# Reshaping a minibinder against a bacterial DUF2693 protein

The binder covers a patch of strands and loops on a bacterial DUF2693 domain-containing protein, where lysines and arginines lie among acidic residues, methionines and tryptophans.

Target: MKELINALKNGIVVISFKKIDSGDIRVMPSTLNEDLMPDGVKIMNISSESETIMVWSLDKNAWRDIRVNTITEWRVENA

Starting binder, 80 residues: SIFEKIINKYLEIRDKVNKKEKDPDTAGDELEELIAELKKNAGKETIREVIAAVEADMKHKEDFKGAAQNFILEMEKLLQ

Structure prediction before any mutation:
Amino acid sequence: MKELINALKNGIVVISFKKIDSGDIRVMPSTLNEDLMPDGVKIMNISSESETIMVWSLDKNAWRDIRVNTITEWRVENA
Amino acid sequence: SIFEKIINKYLEIRDKVNKKEKDPDTAGDELEELIAELKKNAGKETIREVIAAVEADMKHKEDFKGAAQNFILEMEKLLQ
């Protein structure tokens, strides 16, 4: 968890999680690095101790929530 | 009314996420559909009322805060 949050703050992390409703694996390029977000995106308080994480989704261009216990893998990606 | 239709759908989505019947990512997609409906069918006064209702609801804990915040941000863009 802490390692994932730190990675998100430093760049792009591709997160794979199993969607609770469909069972499909969602692969989401995500970030918490302000430099990778569009101008004007409002920064929110983000807790590292929550059952969910809130990330900026680069493929949706939007904030999304991911339940931590549904994550199957994640990897850091160079921009 | 458009307000009641949108708020009822928002609450249904929120409730399903809280009950772990709907994935938060799916909820985000569904809220984007509500934005399209508001853009097509609602005046600015109605949009302001929806924003106020969702902001009041967000003060409660839920697994859905990212999608709900994005919903508010997109509605605010419609008021521009």

All structures and changes in binding here are computed, not measured. Each variant modifies the best design so far and is compared with it; substitutions carry forward only where stated.

## K22L+T26Q+D29E+N70T

Problem: On binder helix 2, T26 hydrogen-bonds to target K19 and D21, and D29 pairs with target K60 and R64. Does lengthening both, alongside K22L+N70T, help?

Solution: The variant is predicted to bind worse. Binder E29 keeps both salt bridges, but Q26 loses the hydrogen bonds, a plausible cost.

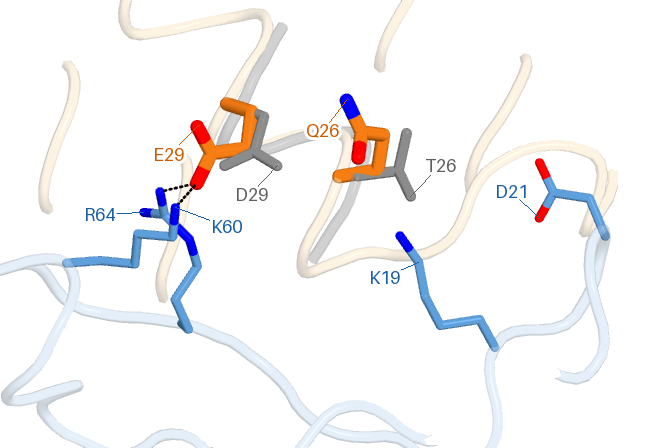
D29E and T26Q appear with old side chains gray, new ones orange, and target K19, D21, K60 and R64 blue. The close-ups each come from a single predicted structure, whose polar contacts are dashed; only those that persist from model to model count as bonds in the text.

## E32R+Q69M

Problem: Binder E32, on helix 2, pairs with target R64, while Q69, on helix 4, rests against target M44. What follows from reversing one charge and adding methionine?

Solution: The calculation disfavors it. Binder M69 additionally reaches target M54 and W63, but losing the salt bridge probably matters more.

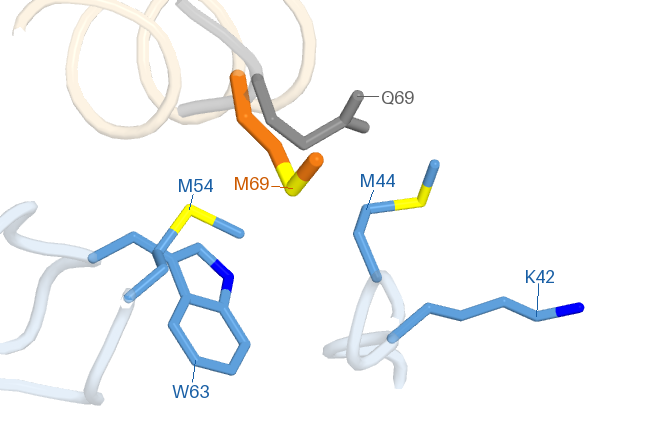
Q69M is shown with target M44, M54 and W63.

## E21R+D23G+E32R+A67R

Problem: Binder loop residue D23 hydrogen-bonds to target I20 and D21. What if it becomes glycine and three arginines arrive?

Solution: This variant comes out far behind, with no reliable bound arrangement predicted. Added positive charge may be repelled by the target's basic strands.

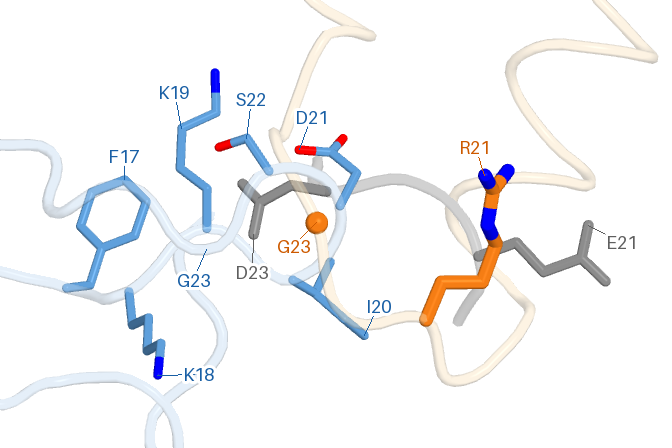
D23G and E21R are overlaid on the earlier pose near target K19, I20 and D21.

## G28I+D29G+A67G+L73F

Problem: Binder G28 grazes target R64, which its neighbor D29 engages, and A67 on helix 4 bonds through its backbone to target D65. Can bulk be redistributed here?

Solution: Predicted binding is far worse. The binder cannot be placed confidently, so blaming crowding or helix-loosening glycines is conjecture.

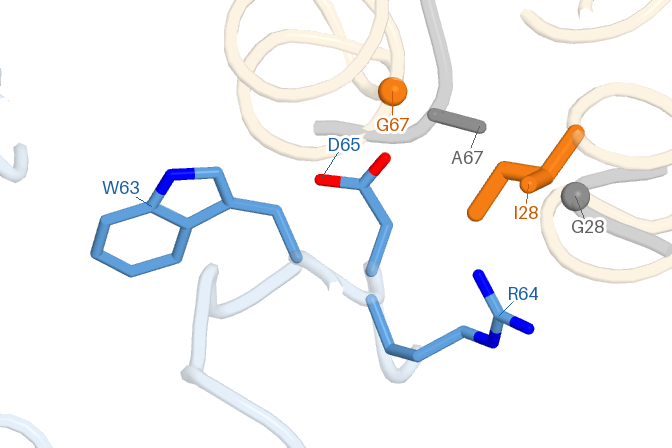
A67G and G28I appear beside target W63, R64 and D65.

## K22E+E32K

Problem: Binder loop residue K22 brushes target I20, D21 and R67, while E32 bridges to target R64. Can they trade charges?

Solution: The swap falls behind in the prediction. The pose shifts and binder K32 finds no lasting partner, again suggesting that the acid is useful.

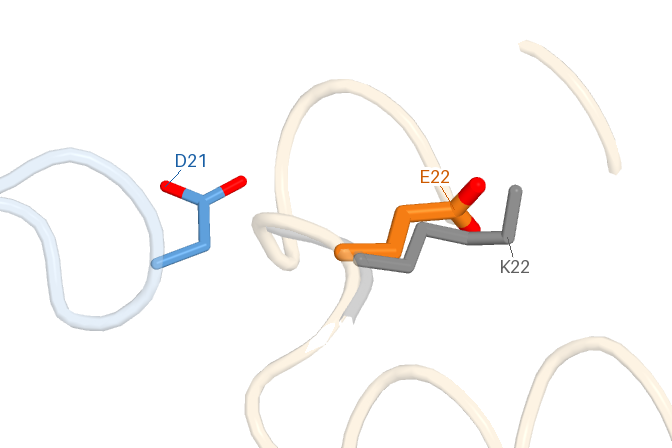
K22E appears near target D21, with the old binder overlaid on the new pose.

## V17M+D25G

Problem: Binder D25, on helix 2, forms salt bridges with target K19, R26 and R64; the V17 backbone, on helix 1, bonds to target R67. How do glycine and methionine fare?

Solution: They are disfavored by the calculation. All those bonds disappear, and leaving three positive groups without their shared carboxylate is the likely penalty.

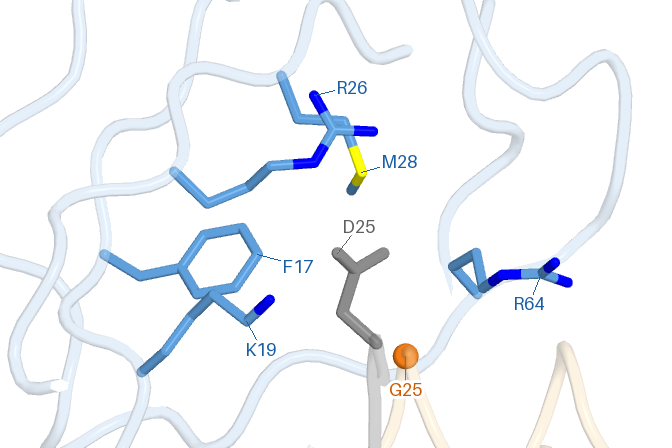
D25G is shown among target K19, R26 and R64.

## D25E+D29L+D63T+Q69N

Problem: Binder D25 and D29 engage the basic cluster around target R64, and loop residue D63 pairs with target R67. Is one longer acid enough?

Solution: Binding is predicted to weaken. Binder E25 still pairs with target K19 and R26, but the other salt bridges from these positions vanish, which may explain the decline.

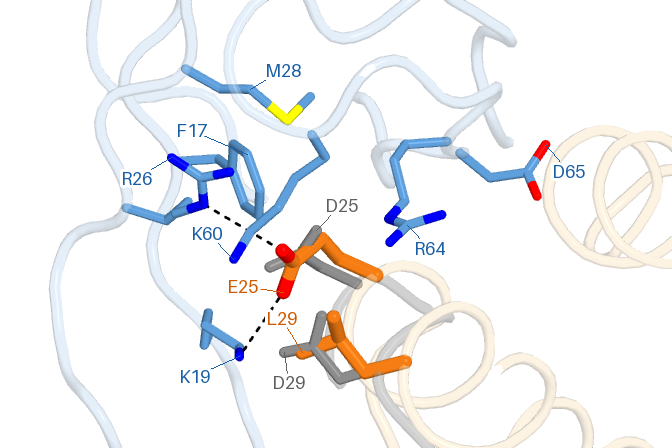
D25E and D29L appear with target K19, R26, K60 and R64.

## K20Q+D23N+D63L+A67L

Problem: Binder loop residue K20 sits near the like-charged target R67, D23 bonds to target I20, and A67 to target D65. What do neutral loop residues and a larger residue 67 bring?

Solution: The calculation strongly disfavors them. Binder N23 bonds to target K18 instead, and L63 makes little contact. L67 leans on target D65 while neighboring G66 loses its hydrogen bond, possibly through crowding.

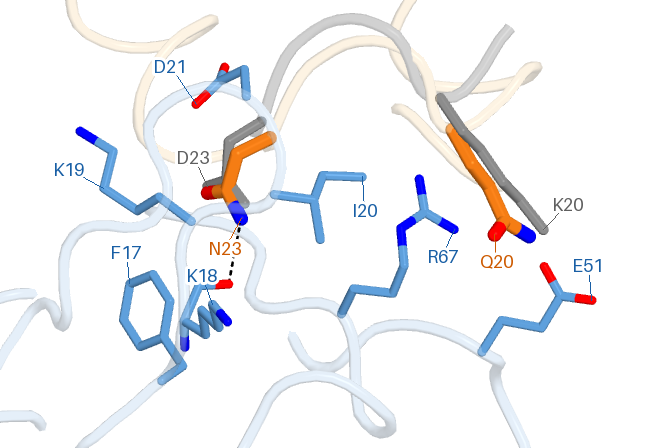
D23N and K20Q are shown with target K18, I20 and R67.

## E21D+K22M+F64I+G66Q

Problem: Binder G66, on helix 4, bonds through its backbone to target D65, which loop residue F64 only skims. Is there room for glutamine?

Solution: The variant comes out behind in the prediction. Binder Q66 keeps the bond and reaches target M54, but adjacent A67 loses its own, hinting at a tight fit.

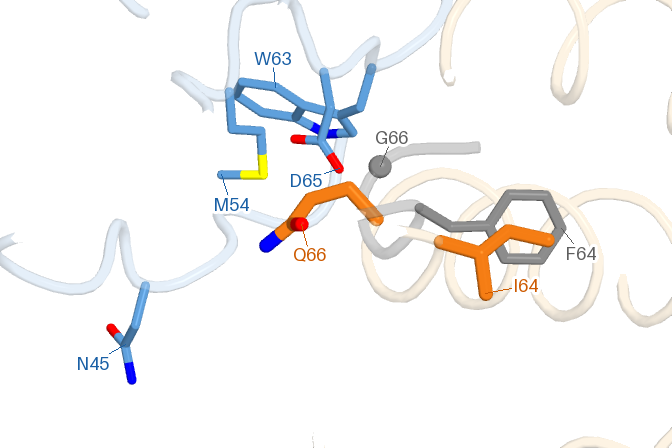
G66Q and F64I appear near target M54 and D65.

## D63F+Q69N

Problem: Binder D63 pairs with target R67 but lies near the acidic target E51; Q69 contacts target M44. What about an aromatic ring and a shorter amide?

Solution: This pair is predicted to bind better and is carried forward. Binder F63 lies against target E51, T52 and R67, and N69 meets target I43. The ring plausibly relieves repulsion while covering more surface than threonine or leucine does, though neither substitution is tested alone.

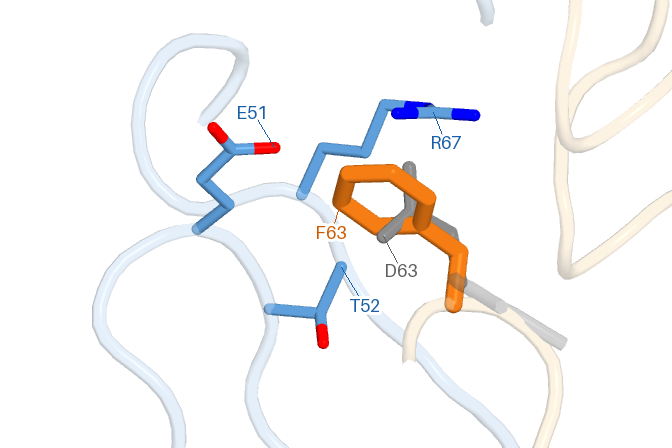
D63F is shown with target E51, T52 and R67.

## D25N+E32K

Problem: Binder D25 and E32 both pair with target R64. Can an amide and a lysine stand in?

Solution: The prediction puts them far behind and yields no dependable complex. Removing two acids while adding a base probably spoils the charge match.

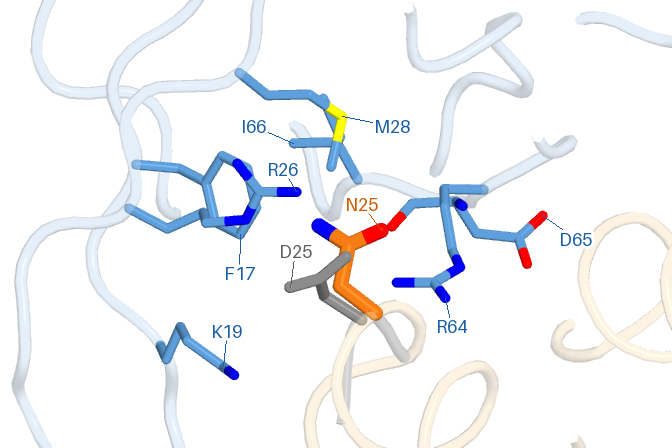
D25N is overlaid on the earlier pose beside target K19, R26 and R64.

## K20G+E62S+F64I+N70H

Problem: Binder K20 neighbors target R67, loop residue E62 grazes target E49, and N70 on helix 4 contacts target A62 and W63. What happens when two charges go and histidine arrives?

Solution: The calculation favors the variant, and all four substitutions are kept. Binder H70 adds contact with target W56, and the S62 backbone bonds to target E49. Broader packing and less repulsion may both contribute.

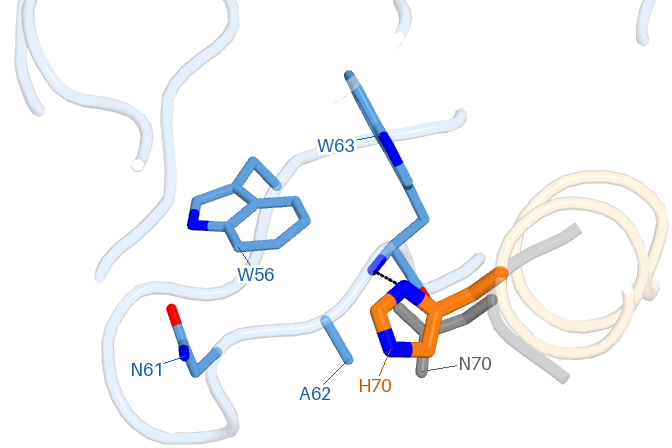
N70H appears with target W56, A62 and W63.

## R14K+K22D+D29E+A67I

Problem: Binder K22 lightly touches target D21, and A67 bonds to target D65. Do an acid and a branched side chain suit these spots?

Solution: Predicted binding drops sharply. Binder D22 faces a like charge, and I67 presses on target R64 and D65 while binder D25 loses its backbone bond to target R64. Repulsion and crowding are both candidates.

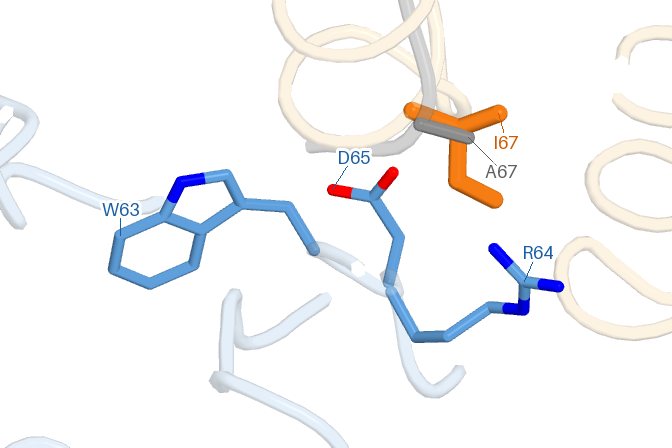
A67I is shown beside target R64 and D65.

## I64R+A67Y

Problem: Binder I64 scarcely reaches target D65, the partner of the A67 backbone. How do arginine and tyrosine compare?

Solution: They come out far behind in the prediction. The new arginine pairs with target D65 and the tyrosine reaches target M54, yet binder K61 and S62 lose hold of target E49. Bulk may displace that loop.

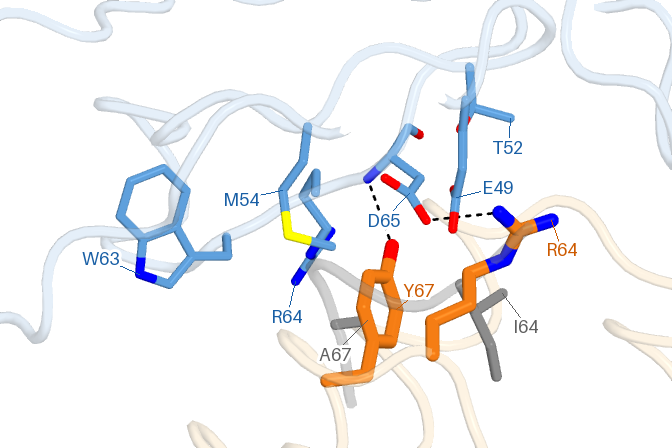
A67Y and I64R appear with target E49, M54, R64 and D65.

## K22L+T26K

Problem: Binder T26 hydrogen-bonds to target K19 and D21, with K22 loosely alongside. Can lysine take threonine's role?

Solution: The variant is disfavored by the calculation. Binder K26 pairs with target D21, but D25 loses its bridge to target K19, as it does with T26Q. Compact threonine seems to fit this network better.

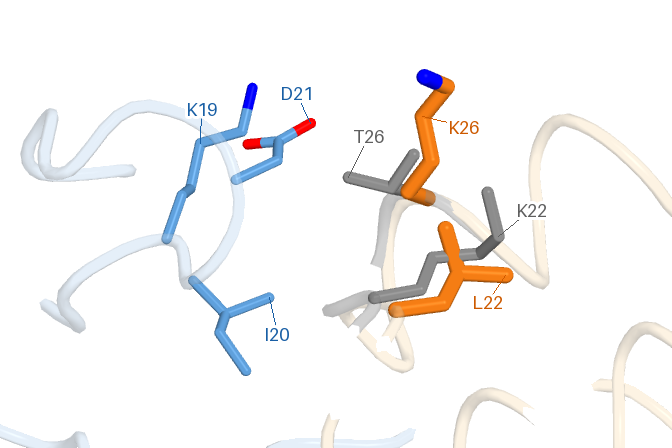
T26K and K22L are shown near target K19, I20 and D21.

## D23L+D25W+T26H+N69V

Problem: Binder D23, D25 and T26 form a polar network around target K19, and N69 touches target M44. Could packing serve instead?

Solution: Binding is predicted to be much worse. Binder W25 contacts target F17 and K19 but cannot replace three salt bridges, and hydrogen bonds from binder positions 23 and 26 disappear, probably compounding the loss.

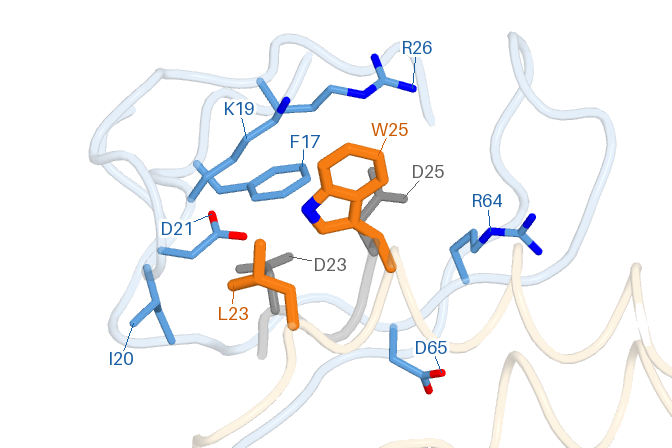
D25W and D23L appear with target F17, K19 and I20.

## K22A+I64E

Problem: Binder K22 skims target I20 and D21, and I64 skims target D65. Do such marginal positions matter?

Solution: The calculation strongly disfavors the pair. Binder E64 bridges to target R67 but approaches the acidic target D65, and binder residues 61–63 lose contact with target E49. Repulsion may move the loop.

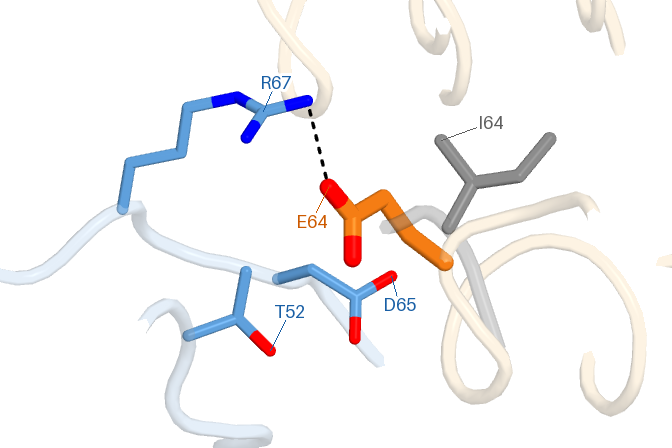
I64E is shown beside target D65 and R67.

## What this target wants from a binder

The best design overall carries K20G+E62S+D63F+F64I+Q69N+N70H and is predicted to bind far better than the start.

Final binder: SIFEKIINKYLEIRDKVNKGEKDPDTAGDELEELIAELKKNAGKETIREVIAAVEADMKHKSFIKGAANHFILEMEKLLQ

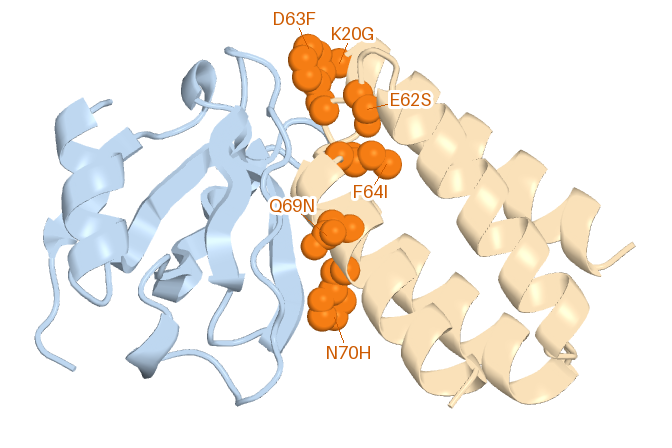
The final complex shows the target in pale blue, the binder in pale orange and substituted side chains as orange spheres.

The predictions favor acids at binder positions 25, 29 and 32, facing target K19, R26, K60 and R64, with short polar D23 and T26 supplying hydrogen bonds. They favor small residues at binder 66 and 67, whose backbones approach target D65. Rings appear to suit binder 63, against target E51, T52 and R67, and binder 70, beside target W56.

They disfavor positive charge in place of the helix 2 acids, bulk at binder 66 or 67, and added acids near target D21 or D65. Because every variant combines substitutions, these preferences remain inferences, but a new contact often fails to repay the loss of established ones.